Scientist: The target is a TIGR04076 family protein from Oscillospiraceae.

Target sequence: MKRVRITVLKCAWNEDLVEKYASPGLRPCDYHQPGQVYYTNGWQKPEGMCDNAWKSMMEYAMTLAHGGGNFYNGELKDPKAFIASCNDGFRPVSFLLEATEDDAPIFM

Starting minibinder: GEFKTPEEILSDEDFLEYAKEHPENQKELSRDKLKDIGALGNPKLSDENKEILVEGFLEVLEEVVKEKYN

Predicted starting complex, target first:
């Protein structure tokens, strides 16, 4: 299986929605920051990654690790990549997943 | 159904014991687990990608069972 690189691209803050609907004290995501890089073997969550983010990307990571790609009939310019986001409606984090040419161990 | 991660599925002792006892069924079990988490219904995965995913999960399942019981 191939090692998959996961890069944090952006951490959004939906200010208008937070103002209207969020409870007091909601803060921007500080779990992830743009430029953070993680590696996975496709089935194991990288240490330090948010559980909700992983659940939103895990089938793409596994598919990429095993030679798949061209998701959603080629929405991405790179057929060995995917753009995922966590499922947070107030402060979604966007991730780039890329299949690498490096072999990954089955147990990380 | 409850969404489980591959790690949660592959650490379930009852599932792994059943898979060990029924090695001829491991591909079908892999397909069933991937269906349960919604991956095989995902419109962003082509049919080819879904088969790659099943084969990839099966490869991991085979090695997890081997590691646990050998």
């Amino acid at each position: 299986m191939k090692r998959v690189r996961i890069t944090v691209l952006k951490c959004a803050w939906n200010e208008d929605l937070v103002e209207k609907y969020a409870s007091p004290g909601l803060r921007p995501c500080d779990y992830h920051q743009p430029g953070q890089v993680y590696y996975t073997n496709g089935w194991q969550k990288p240490e330090g990654m948010c559980d909700n983010a992983w659940k939103s990307m895990m089938e793409y990571a596994m598919t990429l690790a095993h030679g798949g790609g061209n998701f959603y009939n080629g929405e991405l310019k790179d057929p060995k990549a995917f753009i995922a986001s966590c499922n947070d409606g107030f402060r979604p984090v966007s991730f780039l997943l890329e299949a690498t040419e490096d072999d990954a161990p089955i147990f990380m | 159904g409850e969404f489980k991660t591959p790690e949660e599925i592959l650490s379930d002792e009852d599932f792994l014991e059943y898979a060990k006892e029924h090695p001829e069924n491991q591909k079908e079990l892999s397909r069933d687990k991937l269906k349960d988490i919604g991956a095989l219904g995902n419109p962003k995965l082509s049919d080819e990608n879904k088969e790659i995913l099943v084969e990839g999960f099966l490869e991991v399942l085979e090695e997890v069972v081997k590691e646990k019981y050998n």

All structures and outcomes here are computed predictions about the binding interface, not measurements.

What does the replacement E2Y do in the binder's opening loop?

Colleague: It scores level with the starting design, which remains the parent sequence. Binder Glu2 has no lasting contact with the target, and tyrosine only grazes target Lys55, so the ring seems to find little surface to cover.

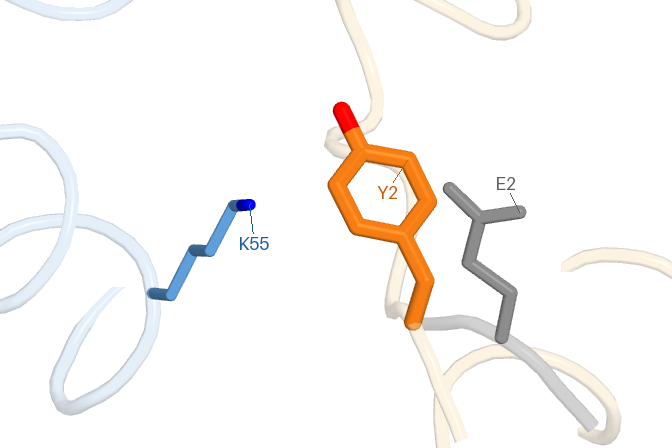
E2Y near target Lys55, with the old side chain gray, the new one orange and the target's residues blue. Throughout, dashed lines are the polar contacts of just the one model drawn; the text follows the consensus of the predictions, so the two can differ.

Scientist: And V60I, in the binder's fourth helix?

Colleague: That candidate ties with the parent sequence and is not kept. Binder Val60 rests against target Trp43, and isoleucine, longer by a methylene, also reaches target Met1 and Ile106. The nonpolar patch accommodates it without a clear gain.

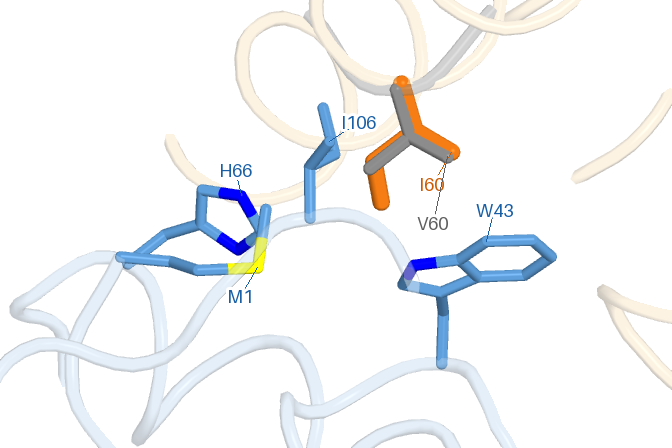
V60I with target Met1, Trp43, His66 and Ile106.

Scientist: How do N42Y, K44E and E63L fare together?

Colleague: They score far below the parent sequence. Binder Asn42 hydrogen-bonds to target Glu59 and Tyr60, whereas tyrosine merely leans on Glu59. Binder Glu44 keeps the lysine's backbone bond to target Tyr72 and adds a hydrogen bond to Tyr60, but loses Phe82. Binder Leu63 still meets target Ile106. The lost bonds at 42 could matter, though no replacement is isolated.

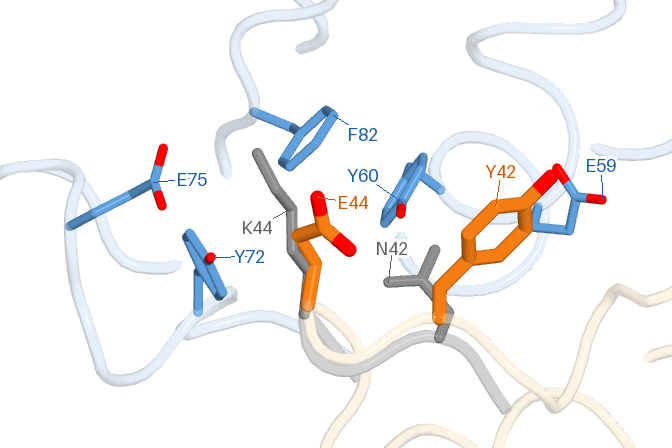
K44E and N42Y with target Glu59, Tyr60, Tyr72 and Phe82.

Scientist: What about K4D, N42D and V60I?

Colleague: This candidate scores above the parent sequence and takes its place. Binder Lys4 only skims target Met58, while aspartate forms a salt bridge with target Lys55. Binder Asp42 keeps the hydrogen bond to target Tyr60, though it puts a like charge beside Glu59. Binder Ile60 touches target Met1 and Trp43. Since V60I alone changes little, the gain probably involves one or both aspartates, but their shares are unknown.

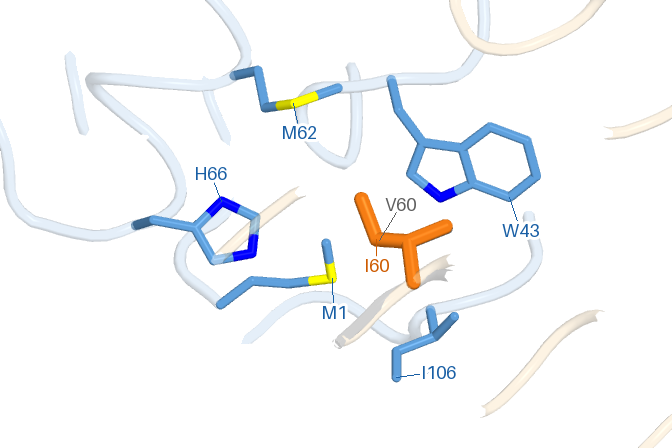
V60I with target Met1, Trp43, Met62 and Ile106.

Scientist: What happens with L53F, in the fourth helix?

Colleague: It scores far below the new parent sequence. Binder Leu53 sits against target Met62, and phenylalanine keeps that contact while extending to target Glu59. I infer that a rigid ring fits this space less well than leucine, perhaps crowding the acidic side chain.

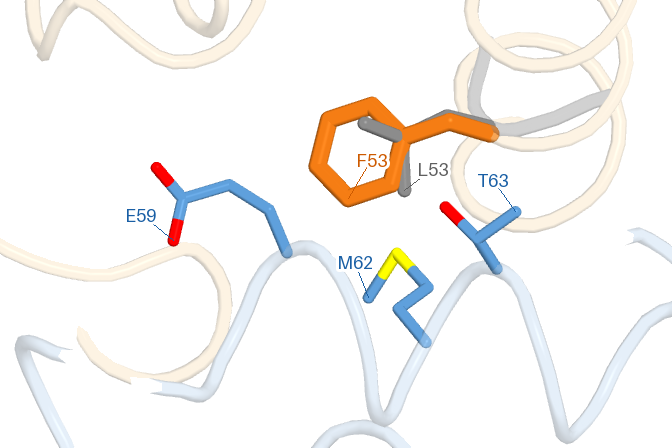
L53F with target Glu59, Met62 and Thr63.

Scientist: And K33F, in the third helix?

Colleague: It scores above the parent sequence, so Phe33 is carried forward. Neither lysine nor phenylalanine makes steady contact with the target. Elsewhere, binder Ala39 now meets target Glu59, and binder Ile60 reaches target Ile106. The effect may come indirectly through the binder's own packing, but the contacts don't establish that.

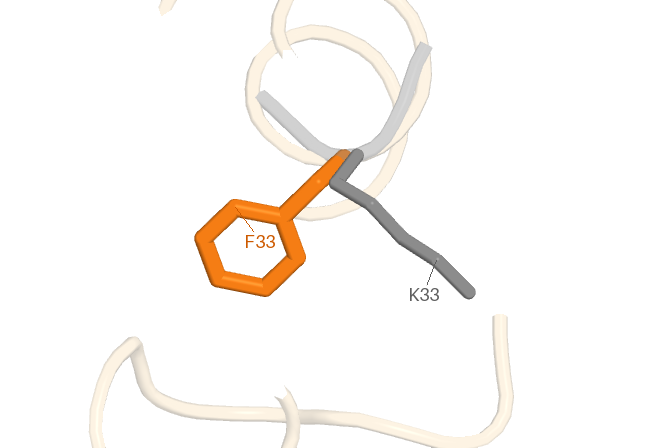
K33F, with no target residue close enough to be drawn.

Scientist: How does D4Q compare?

Colleague: It scores about the same, and Asp4 stays. Binder Gln4 still lies against target Lys55, with a hydrogen bond replacing the salt bridge. A neutral polar partner apparently serves this lysine as well as a negative one.

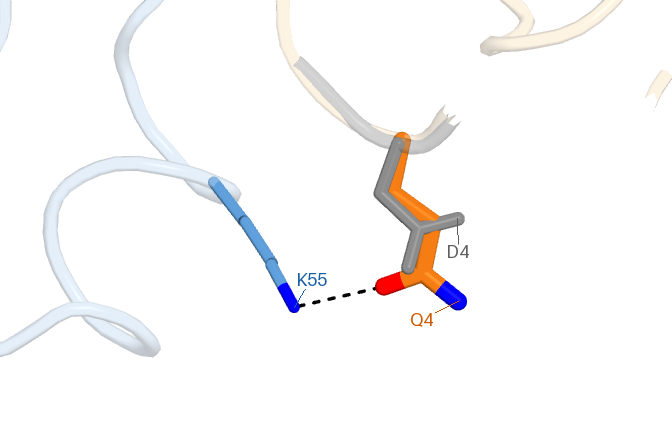
D4Q with target Lys55.

Scientist: What does E67Y do, near the binder's C-terminus?

Colleague: The score hardly moves, so the parent sequence stands. Binder Glu67 already lies along target Phe107, and tyrosine does likewise. Pairing aromatic rings can be favorable, but brings no evident advantage here.

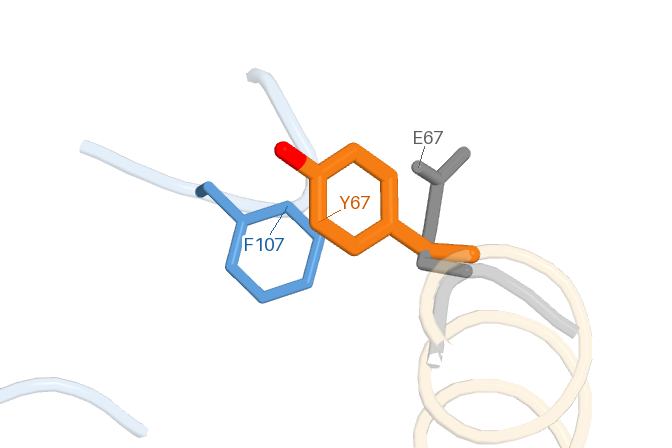
E67Y with target Phe107.

Scientist: What comes of P6G, K44F and E63R?

Colleague: Together they score far below the parent sequence. Binder Pro6, in the first helix, nestles against target Trp43, Met58 and Met62, whereas glycine only brushes Trp43 and Met58. Neighboring binder Thr5 also loses target Lys55 and Met58. Binder Phe44 and Arg63 preserve their predecessors' contacts. Losing proline's nonpolar ring and rigidity is the likeliest cause, although it isn't tested alone.

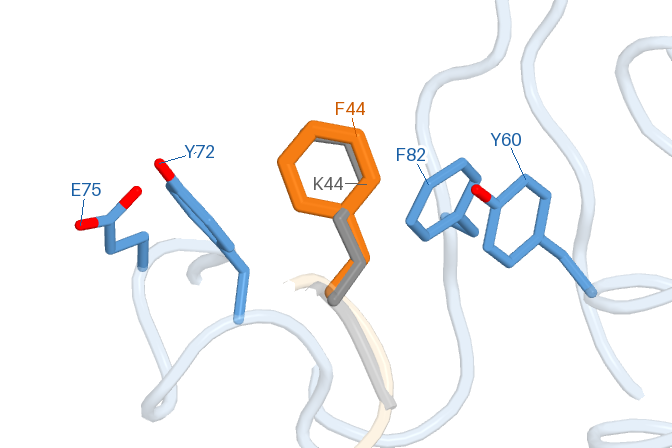
K44F with target Tyr60, Tyr72 and Phe82.

Scientist: And E67R?

Colleague: It scores on a par with the parent sequence and is not adopted. Binder Arg67 rests on target Phe107 just as glutamate does. With the charge reversed and little changed, the contact probably relies on the side chain's carbon atoms.

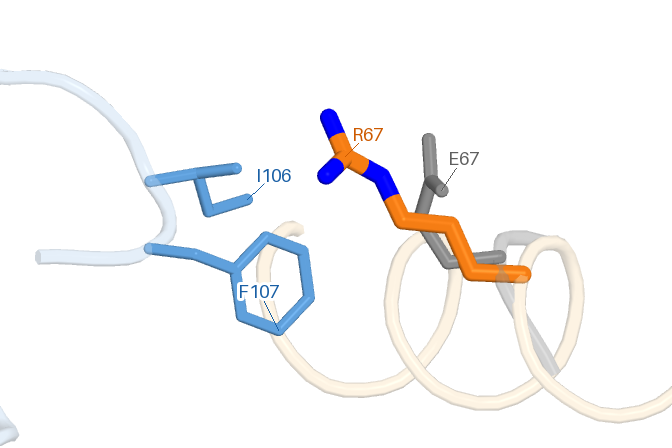
E67R with target Ile106 and Phe107.

Scientist: How about E7Q, I37L and K44A?

Colleague: They score even with the parent sequence, which is retained. Binder Gln7, like glutamate, touches target Trp43 and Gln44 and hydrogen-bonds to the backbone of Lys45. Binder Leu37 keeps isoleucine's contact with target Met58. Binder Ala44 gives up target Tyr60 and Phe82 but keeps the backbone bond to Tyr72, which binder Pro43 now touches too. The long side chain at 44 therefore looks dispensable, at least in this combination.

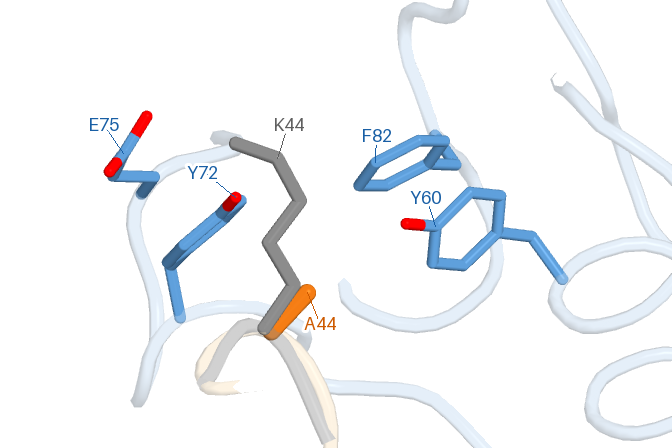
K44A with target Tyr60, Tyr72 and Phe82.

Scientist: What about A39R, in the loop after the third helix?

Colleague: That one scores below the parent sequence. Binder Ala39 simply touches target Glu59, while arginine adds a salt bridge to it and a hydrogen bond to the backbone of target Lys55. However, binder Ile37 loses target Met58. Making room for arginine may disturb nearby packing by more than the new bonds repay.

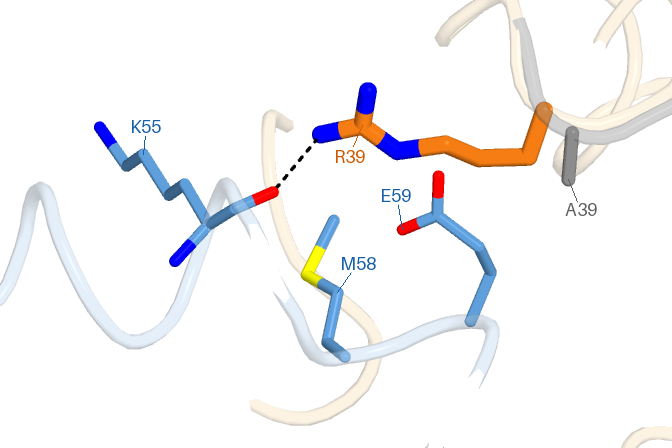
A39R with target Lys55, Met58 and Glu59.

Scientist: Where do P6G, L53I and E63D land?

Colleague: They score far below the parent sequence. Binder Gly6 retains only a faint touch on target Trp43, and the shorter Asp63 no longer reaches target Ile106. Binder Ile53 meets target Met62 and Thr63, but binder Phe57 loses Met62. Nonpolar contact thins in several places, so I can't single out one replacement.

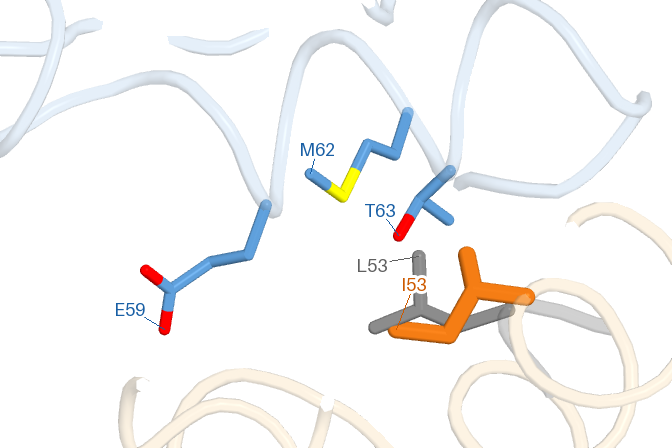
L53I with target Glu59, Met62 and Thr63.

Scientist: And L45S, L53N and E59L?

Colleague: This candidate scores far below the parent sequence, and the prediction cannot place it reliably on the target. In the parent sequence, binder Leu45 lies against target Tyr60 and Phe71, binder Leu53 covers target Met62, and binder Glu59 grazes target His66 and Ile106. Making both leucines polar plausibly removes important hydrophobic support, but the new contacts are unknown.

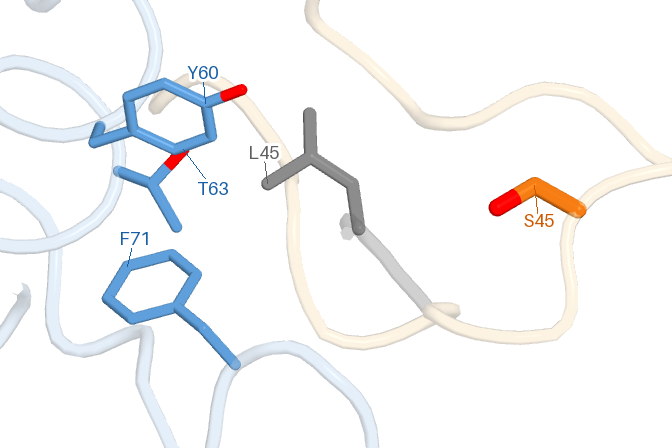
L45S laid onto the earlier design's pose, with target Tyr60, Thr63 and Phe71.

Scientist: What does Q26R do, in the third helix?

Colleague: It scores much like the parent sequence and is left out. Neither glutamine nor arginine at binder position 26 holds a contact with the target, which fits the lack of effect.

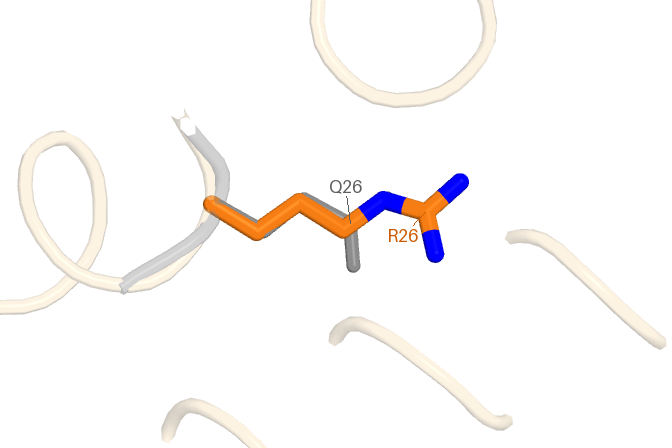
Q26R, with no target residue near enough to be drawn.

Scientist: How do L45A, L53Y and V64F compare?

Colleague: Their score falls far below that of the parent sequence. Binder Ala45 loses target Tyr60 and Phe71 and only skims Tyr72. Binder Tyr53 touches target Met62 and Glu59, echoing the unfavorable phenylalanine. Binder Phe64 adds target Trp43 to valine's contact with Phe107, while binder Pro6 loses Trp43. A gap at 45 and excess bulk at 53 could both contribute.

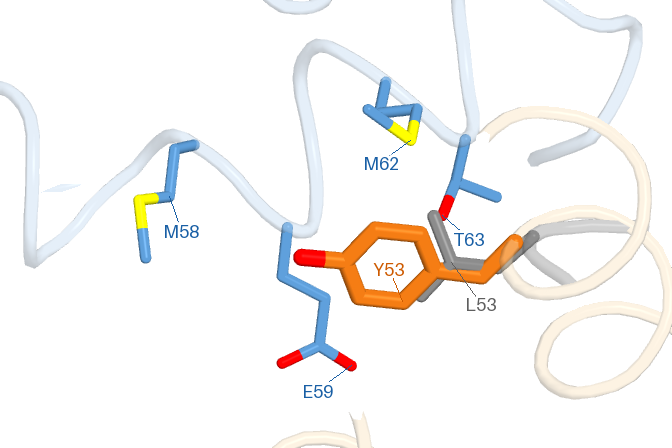
L53Y with target Met58, Glu59, Met62 and Thr63.

Scientist: And E67W?

Colleague: The score is essentially unchanged, so Glu67 stays. Binder Trp67 lies against target Phe107, as glutamate, tyrosine and arginine all do. This position seems indifferent among these long or large side chains.

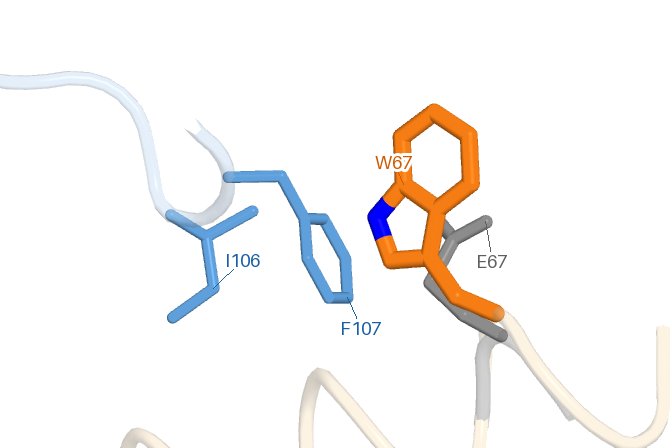
E67W with target Ile106 and Phe107.

Scientist: What happens with E7K, I37L and P43T?

Colleague: The combination scores far below the parent sequence. Binder Lys7 loses target Gln44 and the hydrogen bond to the Lys45 backbone, and hardly reaches Trp43. Unlike glutamate or glutamine, lysine has no side-chain oxygen to accept such a bond. Binder Leu37 still meets target Met58. Binder Thr43 grazes target Tyr72 as proline does, but adjacent Asp42 loses its hold on target Tyr60. Since I37L is tolerated in an earlier candidate, I suspect E7K, P43T or both.

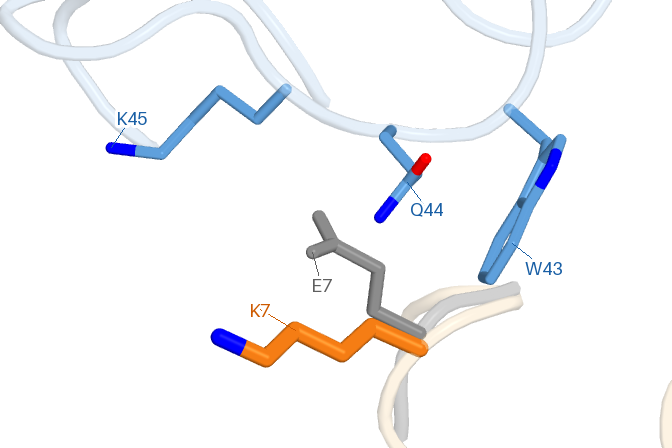
E7K with target Trp43, Gln44 and Lys45.

Scientist: What about F57K, in the fourth helix?

Colleague: It scores far below the parent sequence. Binder Phe57 sits against target Met62, whereas lysine leaves it for target Trp43. The binder's opening loop shifts too: Asp4 loses its salt bridge and Thr5 loses target Lys55 and Met58, while binder Phe3 gains target Lys45, Asp51 and Trp54. A charge in this nonpolar cluster seems to unsettle the surrounding interface.

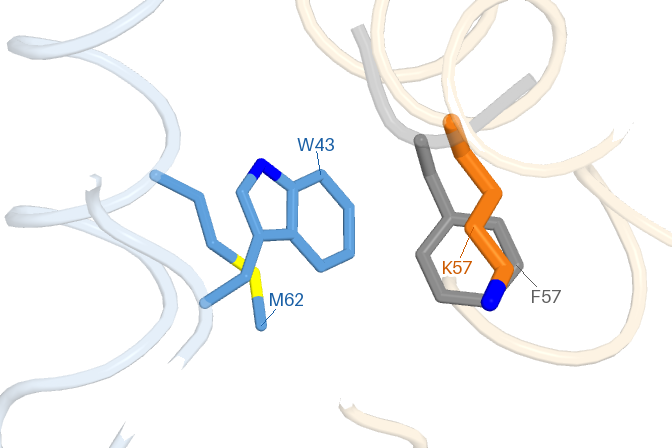
F57K with target Trp43 and Met62.

Scientist: Which design is best overall?

Colleague: The one carrying K4D, K33F, N42D and V60I. It scores far above the starting design, and its interface is predicted with confidence.

Final sequence: GEFDTPEEILSDEDFLEYAKEHPENQKELSRDFLKDIGALGDPKLSDENKEILVEGFLEILEEVVKEKYN

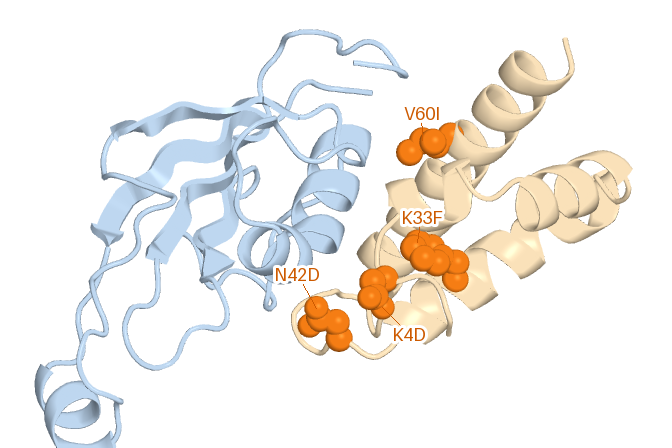
The whole final complex, with the target pale blue, the binder pale orange and side chains that differ from the start as orange spheres.

Scientist: So what does this target want from a binder?

Colleague: The predictions favor well-fitted nonpolar side chains over target Trp43, Met58 and Met62, supplied by binder Pro6, Leu10, Ile37, Leu53, Phe57 and Ile60. Single replacements give the clearest support for Leu53 and Phe57. Binder Leu45 against target Tyr60 and Phe71 also looks worth keeping, though that evidence, like Pro6's, comes from combined replacements.

Around that core, they favor aspartate or glutamine at binder position 4 for target Lys55, glutamate or glutamine at 7 for the target's Lys45 backbone, and a small hydrogen-bonding residue at 42 for target Tyr60. At binder position 44, the backbone bond to target Tyr72 persists whichever side chain is tried. Binder Phe33 helps without touching the target, while positions 2, 26 and 67 tolerate the changes tried.

The predictions argue against an aromatic ring at binder position 53, lysine at 57 and arginine at 39, and less directly against glycine at 6, lysine at 7 and a small residue at 45. Here, added contacts do not reliably raise predicted binding, and preserving the nonpolar fit appears to matter more.